# Tuning a minibinder against a bacterial carrier domain

The site on this bacterial carrier domain-containing protein posed a problem of mixed chemistry. Exposed leucines lay among polar side chains and charges of both signs, so a binder had to cover a greasy patch while satisfying the groups around it. All structures and binding outcomes here were computational predictions, and none came from an assay.

The target sequence: MRKLTIEHLNQIIHECMGEPNIVTEDGLDNTFPELGCDSLAILQVEARLTQDFGVPIQELMFQKMTPRLALAYVNDNAANNDYIHMGV

The starting 91-residue minibinder: MTVIERLREFKKRASPSAARGTDLLIEAIENGDPTVAAARRILSAFSTPDERLRYLQDMKKIHREMKKKGPSLDLERLESLLRLVIYVIYQ

Computed backbone of the complex, before any changes:
């Protein structure tokens, strides 16, 4: 299981939204609705992250979920998370 | 313009696979059939994952367009079916 990076998350969001909106560092703390994602795009992002990282989709709070929170959540809860290193 | 009319408009310029998938989507909407089986039938019109994702993208655009025009039963059914299509694609 691979660590989710900002670059990978941006690729997933871009693909699910079907538009050129890309999460920048300034947008990491905007909610997915604030970034322009509608409910179906958000659902697709969640489904893609579950498929790619083995993270169960349960109670992601769509209204309050941000790219930063999603990145942290996925990396902390991945079924096989090779990211865990001493000193991080 | 209604959800069904918009889908029929899309079908007129769609590839053969997308046209067949759209026929099955319209049938499911008209029958009020929000099931995993209906989503699988719709997706069976497409032979590759990339075709399925492109079709999903096109349908999400139509959903967003029609949602701006206000609620309707057919819009609710479209949304329910697209959620199931997403479920099937990523299971």
């Amino acid at each position: 299981m691979r660590k989710l990076t900002i670059e990978h998350l941006n690729q997933i969001i871009h693909e699910c939204m079907g538009e050129p909106n890309i999460v920048t560092e300034d947008g990491l703390d905007n909610t997915f609705p604030e970034l322009g994602c509608d409910s179906l795009a958000i659902l697709q992002v969640e489904a893609r992250l579950t498929q790619d990282f083995g993270v169960p989709i349960q109670e992601l709070m769509f209204q309050k979920m941000t790219p930063r929170l999603a990145l942290a959540y996925v990396n902390d809860n991945a079924a096989n998370n090779d990211y865990i290193h001493m000193g991080v | 313009m209604t959800v069904i009319e918009r889908l029929r408009e899309f079908k007129k310029r769609a590839s053969p696979s997308a046209a067949r998938g759209t026929d099955l989507l319209i049938e499911a909407i008209e029958n009020g059939d929000p099931t995993v089986a209906a989503a699988r039938r719709i997706l069976s019109a497409f032979s590759t994952p990339d075709e399925r994702l492109r079709y999903l993208q096109d349908m999400k655009k139509i959903h967003r367009e029609m949602k701006k025009k206000g609620p309707s039963l057919d819009l609710e059914r479209l949304e329910s079916l697209l959620r199931l299509v997403i479920y099937v694609i990523y299971q």

The binder approached with its fourth and fifth helices. From helix 4, L56 leaned on target Q44, H63 covered target L40, and R64 formed a salt bridge with target D38, while Q57 and K60 hydrogen-bonded to the target backbone. From helix 5, L82, R83, I86 and Y90 ran along the target helix carrying L40, L43, Q44, A47 and R48. Each variant made a single change to the parent sequence, meaning the best design up to that point, and was compared with it.

## Y90L

Binder Y90, on helix 5, lay against target Q44, A47 and R48 and hydrogen-bonded to Q44. In silico, changing it to leucine lowered affinity sharply. The variant had no reliable docked arrangement, probably because leucine offered neither the broad ring nor the hydroxyl.

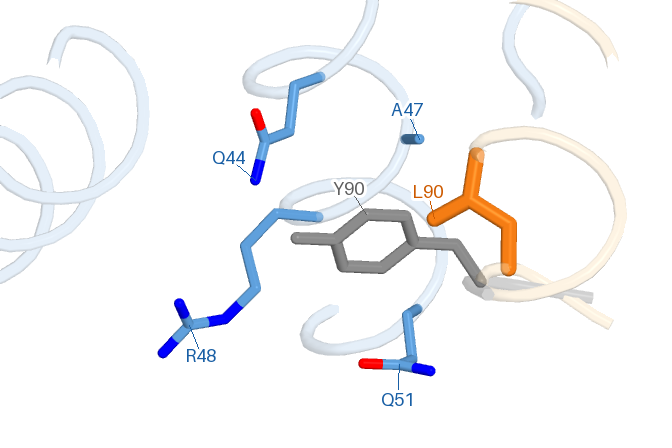
Y90L laid onto the parent's pose, with the old side chain gray, the new one orange, and target Q44, A47, R48 and Q51 blue. In every panel, a dashed line is a polar contact in that particular model; some don't hold up in repeat predictions, and the text doesn't count them.

## K67R

Binder K67, on helix 4, only grazed target S39. The change to arginine was classed as neutral for predicted affinity, and the parent stayed. R67 made no persistent contact, suggesting that this position lay too far out to matter much.

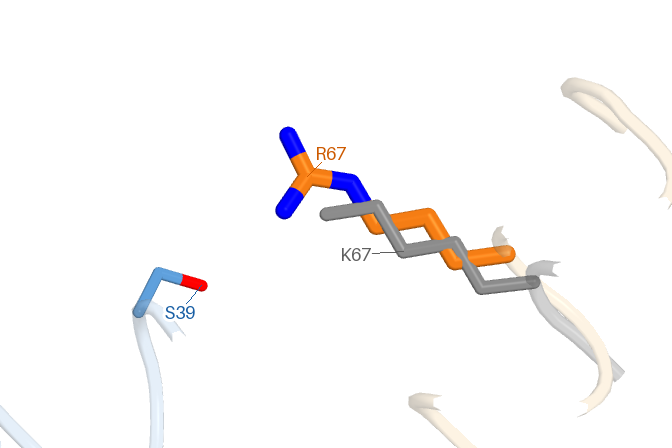
K67R near target S39.

## I86L

Next came leucine in place of binder I86, which sat against target L43 and Q44. Predicted affinity fell far below the parent's, and the complex could not be modelled with confidence. Since these residues are isomers, the likely issue was shape: isoleucine branches closer to the backbone.

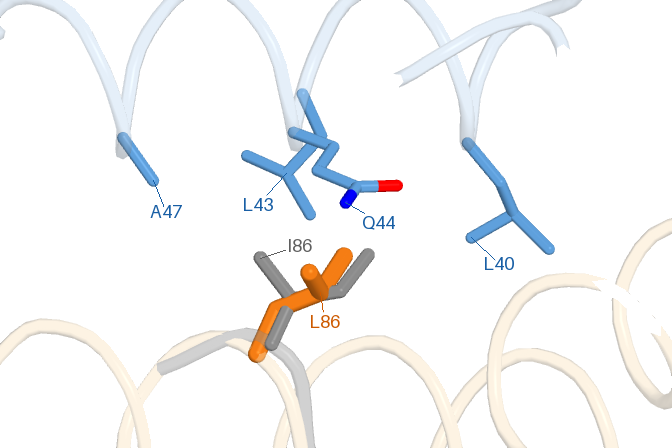
I86L laid onto the parent's pose, with target L40, L43, Q44 and A47.

## K60L

Binder K60, on helix 4, rested on target L40 and hydrogen-bonded to both target Q44 and the backbone of target C16. Leucine here seemed to strongly disfavor the modelled complex. No dependable binding mode emerged. Leucine could supply hydrocarbon, but presumably could not make up for the lost hydrogen bonding.

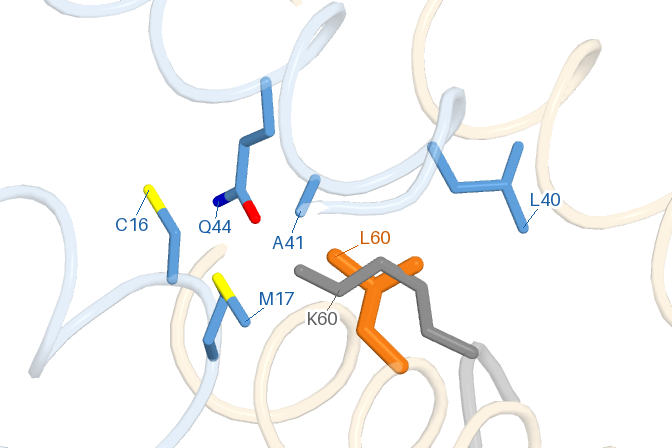
K60L with target C16, M17, L40, A41 and Q44.

## L56F

Binder L56 leaned on target Q44. With phenylalanine in its place, the binder was predicted to hold the target much less firmly. Its placement became uncertain, perhaps because a rigid ring crowded the already well-surrounded Q44.

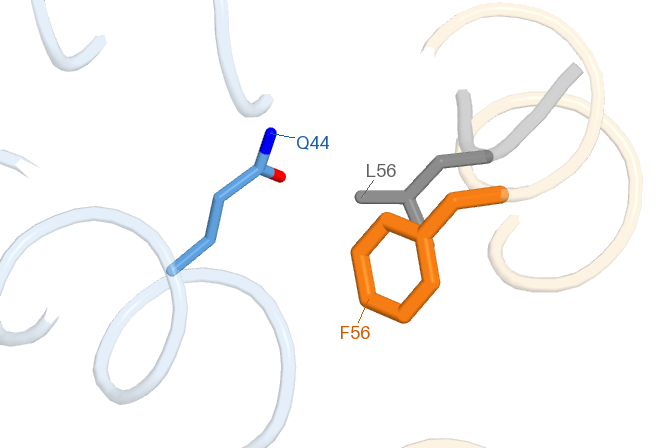
L56F beside target Q44.

## R83D

Binder R83, on helix 5, lay against target L43. The aspartate variant was predicted to be a far poorer binder, and it found no convincing position on the target. A short carboxylate was probably a poor cover for leucine, and the reversed charge may also have clashed with the target's acidic residues.

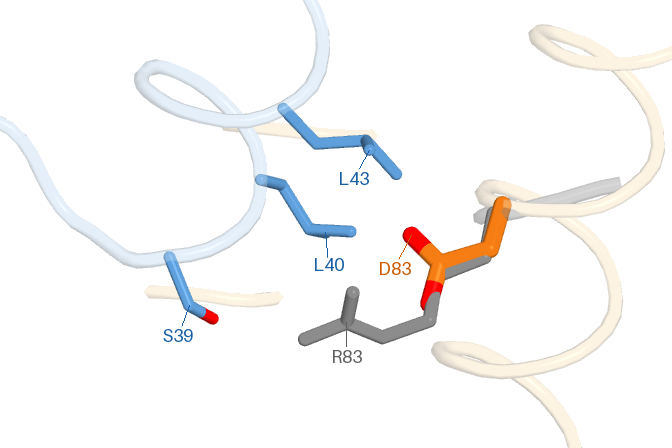
R83D laid onto the parent's pose, with target S39, L40 and L43.

## I86K

This variant put lysine at binder I86, the residue against target L43 and Q44. In silico, affinity dropped steeply, again without a trustworthy complex. Burying a charge may have added a penalty, but the leucine result suggested that losing isoleucine's shape was damaging enough.

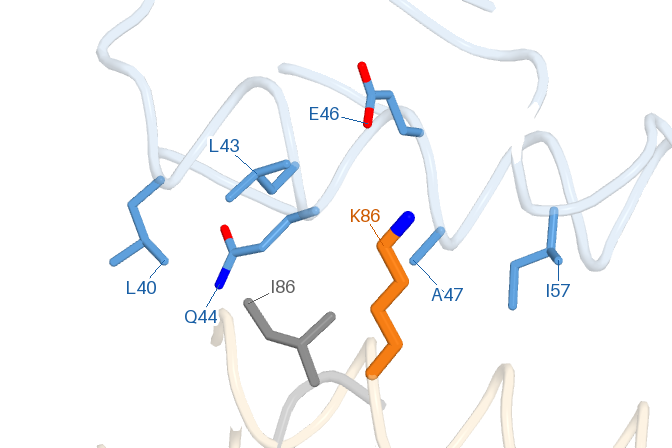
I86K with target L40, L43, Q44, E46, A47 and I57.

## Y87K

Binder Y87, on helix 5, had no lasting contact with the target. The change to lysine was classed as strongly enhancing for predicted affinity, and this variant became the parent sequence. K87 formed a salt bridge with E59 in a target loop. A long, flexible cation had apparently engaged a charge that tyrosine left unused.

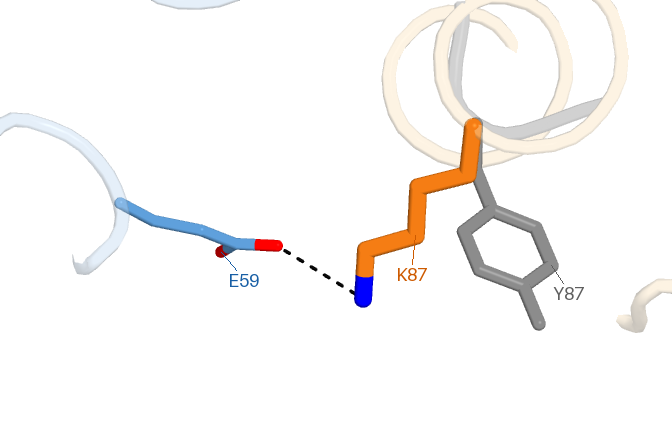
Y87K with target E59.

## E79F

Next was phenylalanine for binder E79, a helix 5 residue that just brushed target S39 and L40. Predicted affinity rose clearly, and the change was carried forward alongside Y87K. F79 settled against target S39, L40 and L43, while binder R83 gained contact with target E59. Exchanging a carboxylate for a nonpolar ring likely gave the exposed leucines better cover.

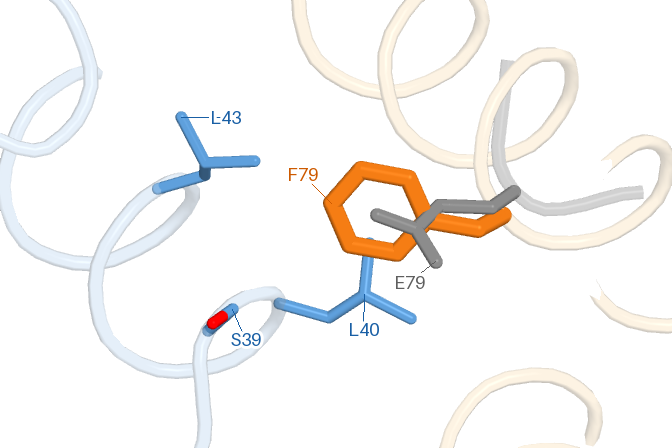
E79F with target S39, L40 and L43.

## L82Y

Binder L82 sat against target L40. Tyrosine here seemed to heavily disfavor complex formation in the model. Y82 still touched L40. Binder Q57 regained a hydrogen bond to the target E15 backbone, which had lapsed in the parent, and binder K60 reached target A41, but binder L56 came off target Q44. The larger ring may have nudged the helices out of their best fit.

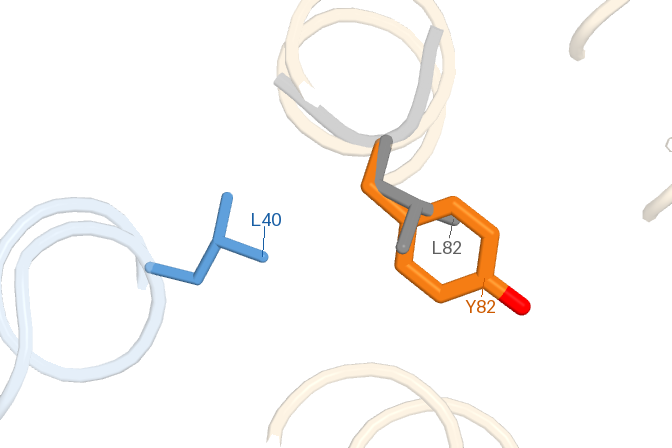
L82Y against target L40.

## Y90W

Tryptophan replaced binder Y90, which covered target Q44, A47 and R48 and hydrogen-bonded to Q44. The binder was now predicted to grip much less firmly. W90 covered the same residues and extended to target Q51, but the hydrogen bond disappeared, as did binder L56's contact with Q44. Extra surface apparently could not repay a disturbed fit around that glutamine.

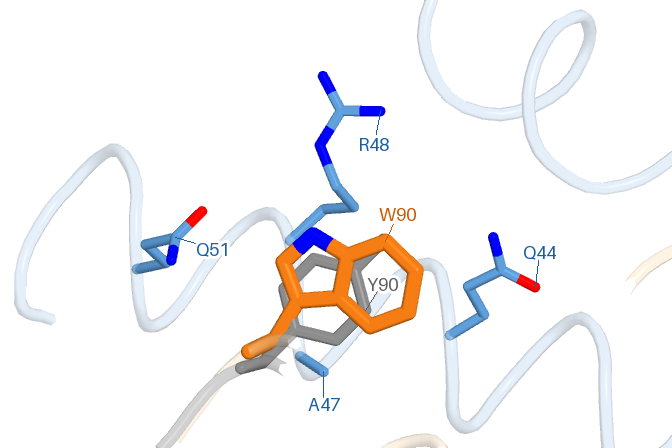
Y90W with target Q44, A47, R48 and Q51.

## K60N

Asparagine replaced binder K60, the link to target C16, L40 and Q44. The prediction was for a plainly poorer binder. N60 kept the L40 contact and the Q44 hydrogen bond but lost the C16 backbone, probably for lack of reach. Gains by binder Q57 at the target E15 backbone and binder R64 against target D38 did not compensate.

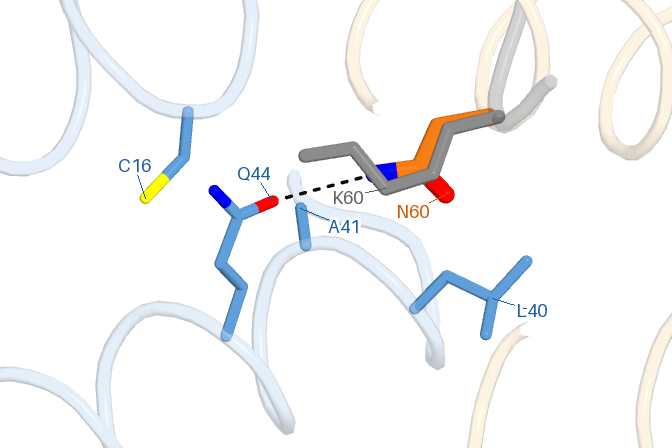
K60N with target C16, L40, A41 and Q44.

## Y90F

This change removed only the hydroxyl from binder Y90, the hydrogen-bonding partner of target Q44. In silico, affinity fell, though less than with leucine or tryptophan. F90 still lay against target Q44, A47 and R48, and its backbone hydrogen-bonded to target Q51. However, the Q44 hydrogen bond was gone and binder L56 lost touch with Q44. Together, the variants suggested that both ring size and hydroxyl mattered.

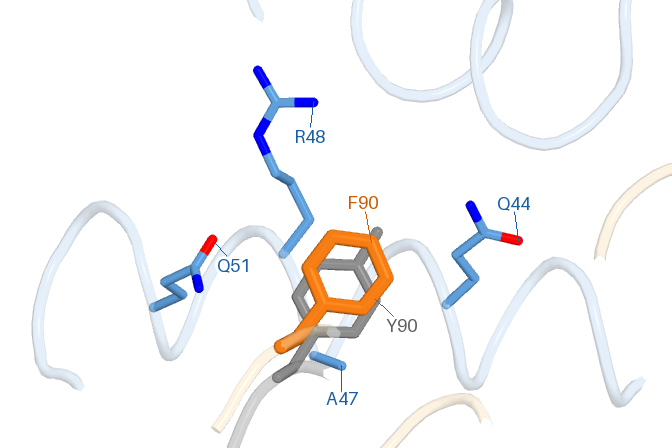
Y90F with target Q44, A47, R48 and Q51.

## Q57T

In the current parent, binder Q57 merely skimmed target E15, C16, M17 and G18. Threonine was classed as neutral for predicted affinity and was not adopted. T57 had no consistent contact, so the glutamine had probably contributed little.

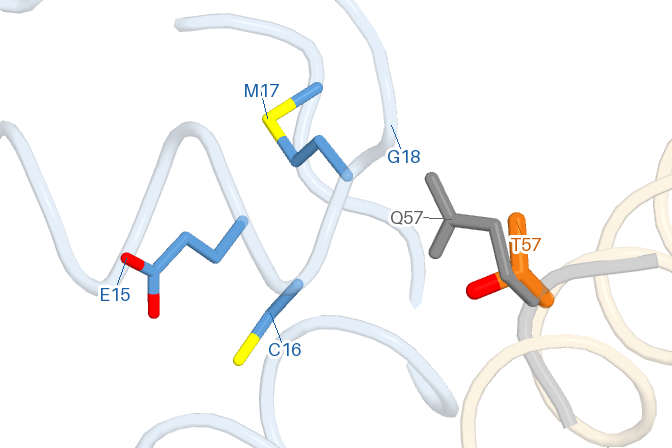
Q57T near target E15, C16, M17 and G18.

## K87R

Next, arginine replaced binder K87, which formed a salt bridge with target E59. Predicted affinity was neither appreciably raised nor lowered, and lysine stayed. R87 only grazed E59, so the contacts did not explain the tie. Positive charge nearby may have mattered more than an exact pairing.

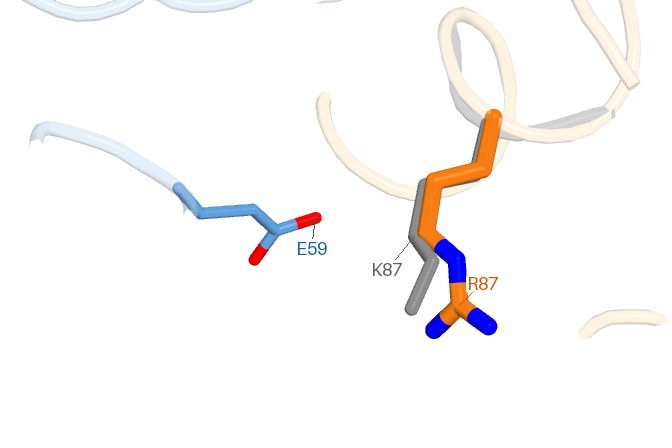
K87R with target E59.

## Q57R

Arginine was also tried at binder Q57, with its glancing contacts from target E15 to G18. It seemed to leave modelled complex formation essentially unaffected, and the parent was retained. R57 just brushed target C16, again suggesting a permissive edge position.

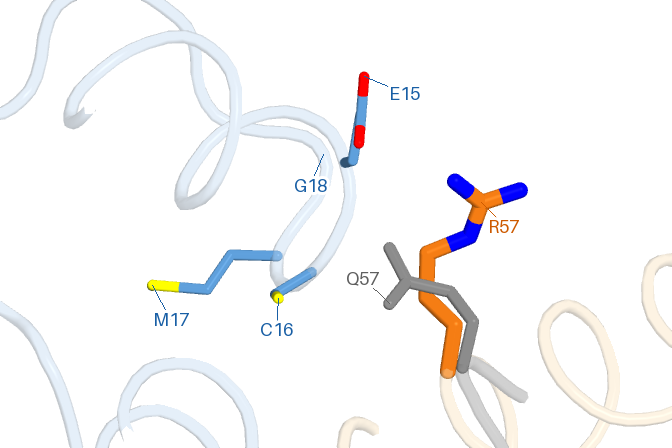
Q57R near target E15, C16, M17 and G18.

## K60H

Histidine took the place of binder K60, which bridged the target's C16 backbone and Q44 while touching L40. The binder was predicted to hold the target less firmly. H60 hydrogen-bonded to target D38 and Q44 and lay against D38, L40 and A41, and binder Q57 and R64 made the same gains as with asparagine. Yet the C16 bond was lost, and binder Y90 disengaged from Q44. Those losses likely outweighed the additions.

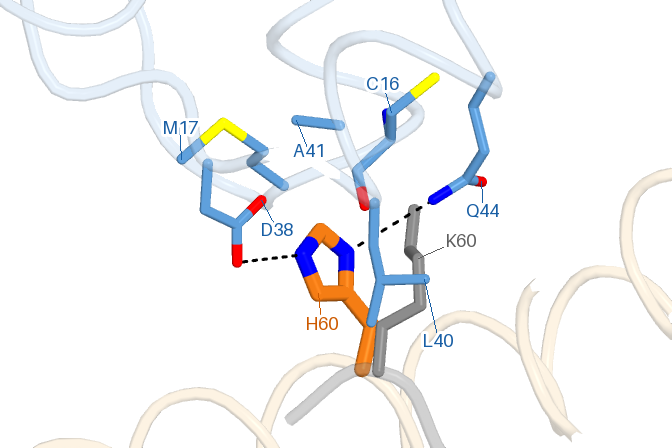
K60H with target C16, M17, D38, L40, A41 and Q44.

## K60W

Tryptophan was then placed at binder K60, the partner of target C16, L40 and Q44. This variant was predicted to be a much poorer binder. W60 spread over target M17, D38, L40 and A41, and binder Q57 bonded to the target E15 backbone, but lysine's hydrogen bonds vanished. The milder losses with asparagine and histidine suggested that keeping the Q44 bond limited the damage.

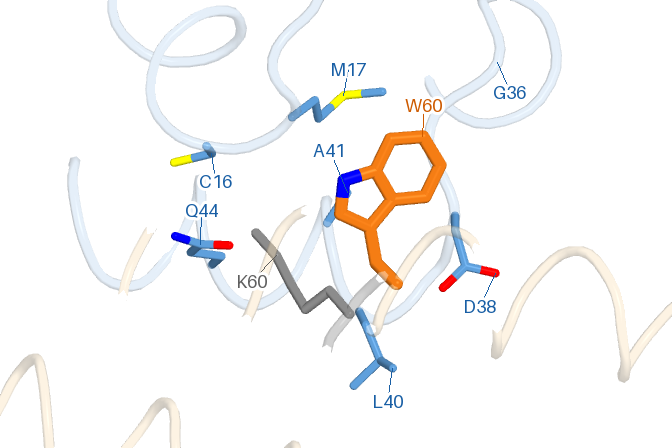
K60W with target C16, M17, G36, D38, L40, A41 and Q44.

## R83I

By this point, binder R83 lay against target L43 and E59 and formed a salt bridge with E59. In silico, changing it to isoleucine clearly lowered affinity. I83 kept only the L43 contact. Read alongside the larger loss with aspartate, this suggested that arginine served through both its hydrocarbon stem and its charged tip.

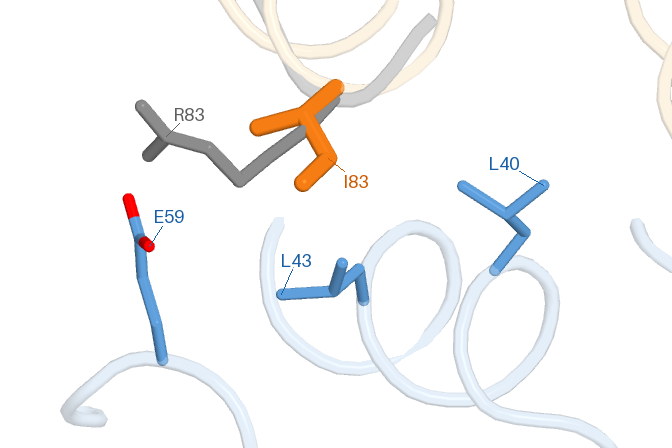
R83I with target L40, L43 and E59.

## What this target wants from a binder

The best design carried E79F and Y87K. It had a confidently modelled interface and was predicted to bind far better than the starting design.

Its sequence: MTVIERLREFKKRASPSAARGTDLLIEAIENGDPTVAAARRILSAFSTPDERLRYLQDMKKIHREMKKKGPSLDLERLFSLLRLVIKVIYQ

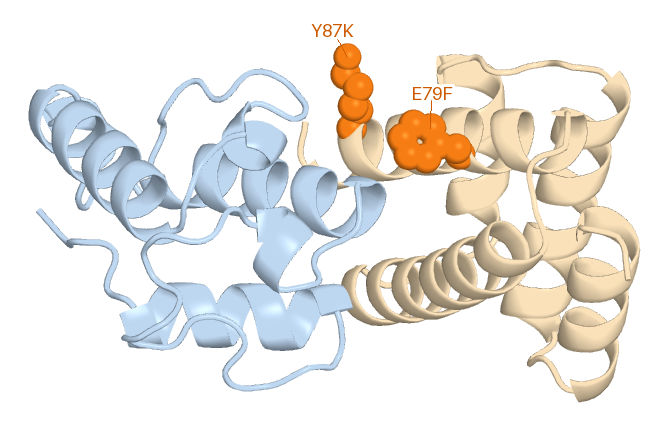
The final complex, with the target pale blue, the binder pale orange, and the changed side chains F79 and K87 as orange spheres.

The predictions favored closely fitted nonpolar cover for target L40 and L43, with phenylalanine at binder position 79, leucine at 82 and isoleucine at 86. Around target Q44, they favored binder L56, tyrosine at 90 with its hydroxyl intact, and lysine at 60, which also reached the target C16 backbone. Near target E59, they favored long cations: arginine at binder position 83 and lysine or arginine at 87. Binder H63 against target L40 and binder R64 paired with target D38 persisted but were never varied, while positions 57 and 67 tolerated the changes tried.

The predictions argued against larger rings at binder positions 56, 60, 82 and 90, a reshaped or charged side chain at 86, an acid at 83, and any sacrifice of the hydrogen bonds to target Q44 and C16. Both predicted gains came from giving suitable partners to the target at positions that had been doing little, whereas every change to a well-engaged residue of the starting interface lowered predicted affinity.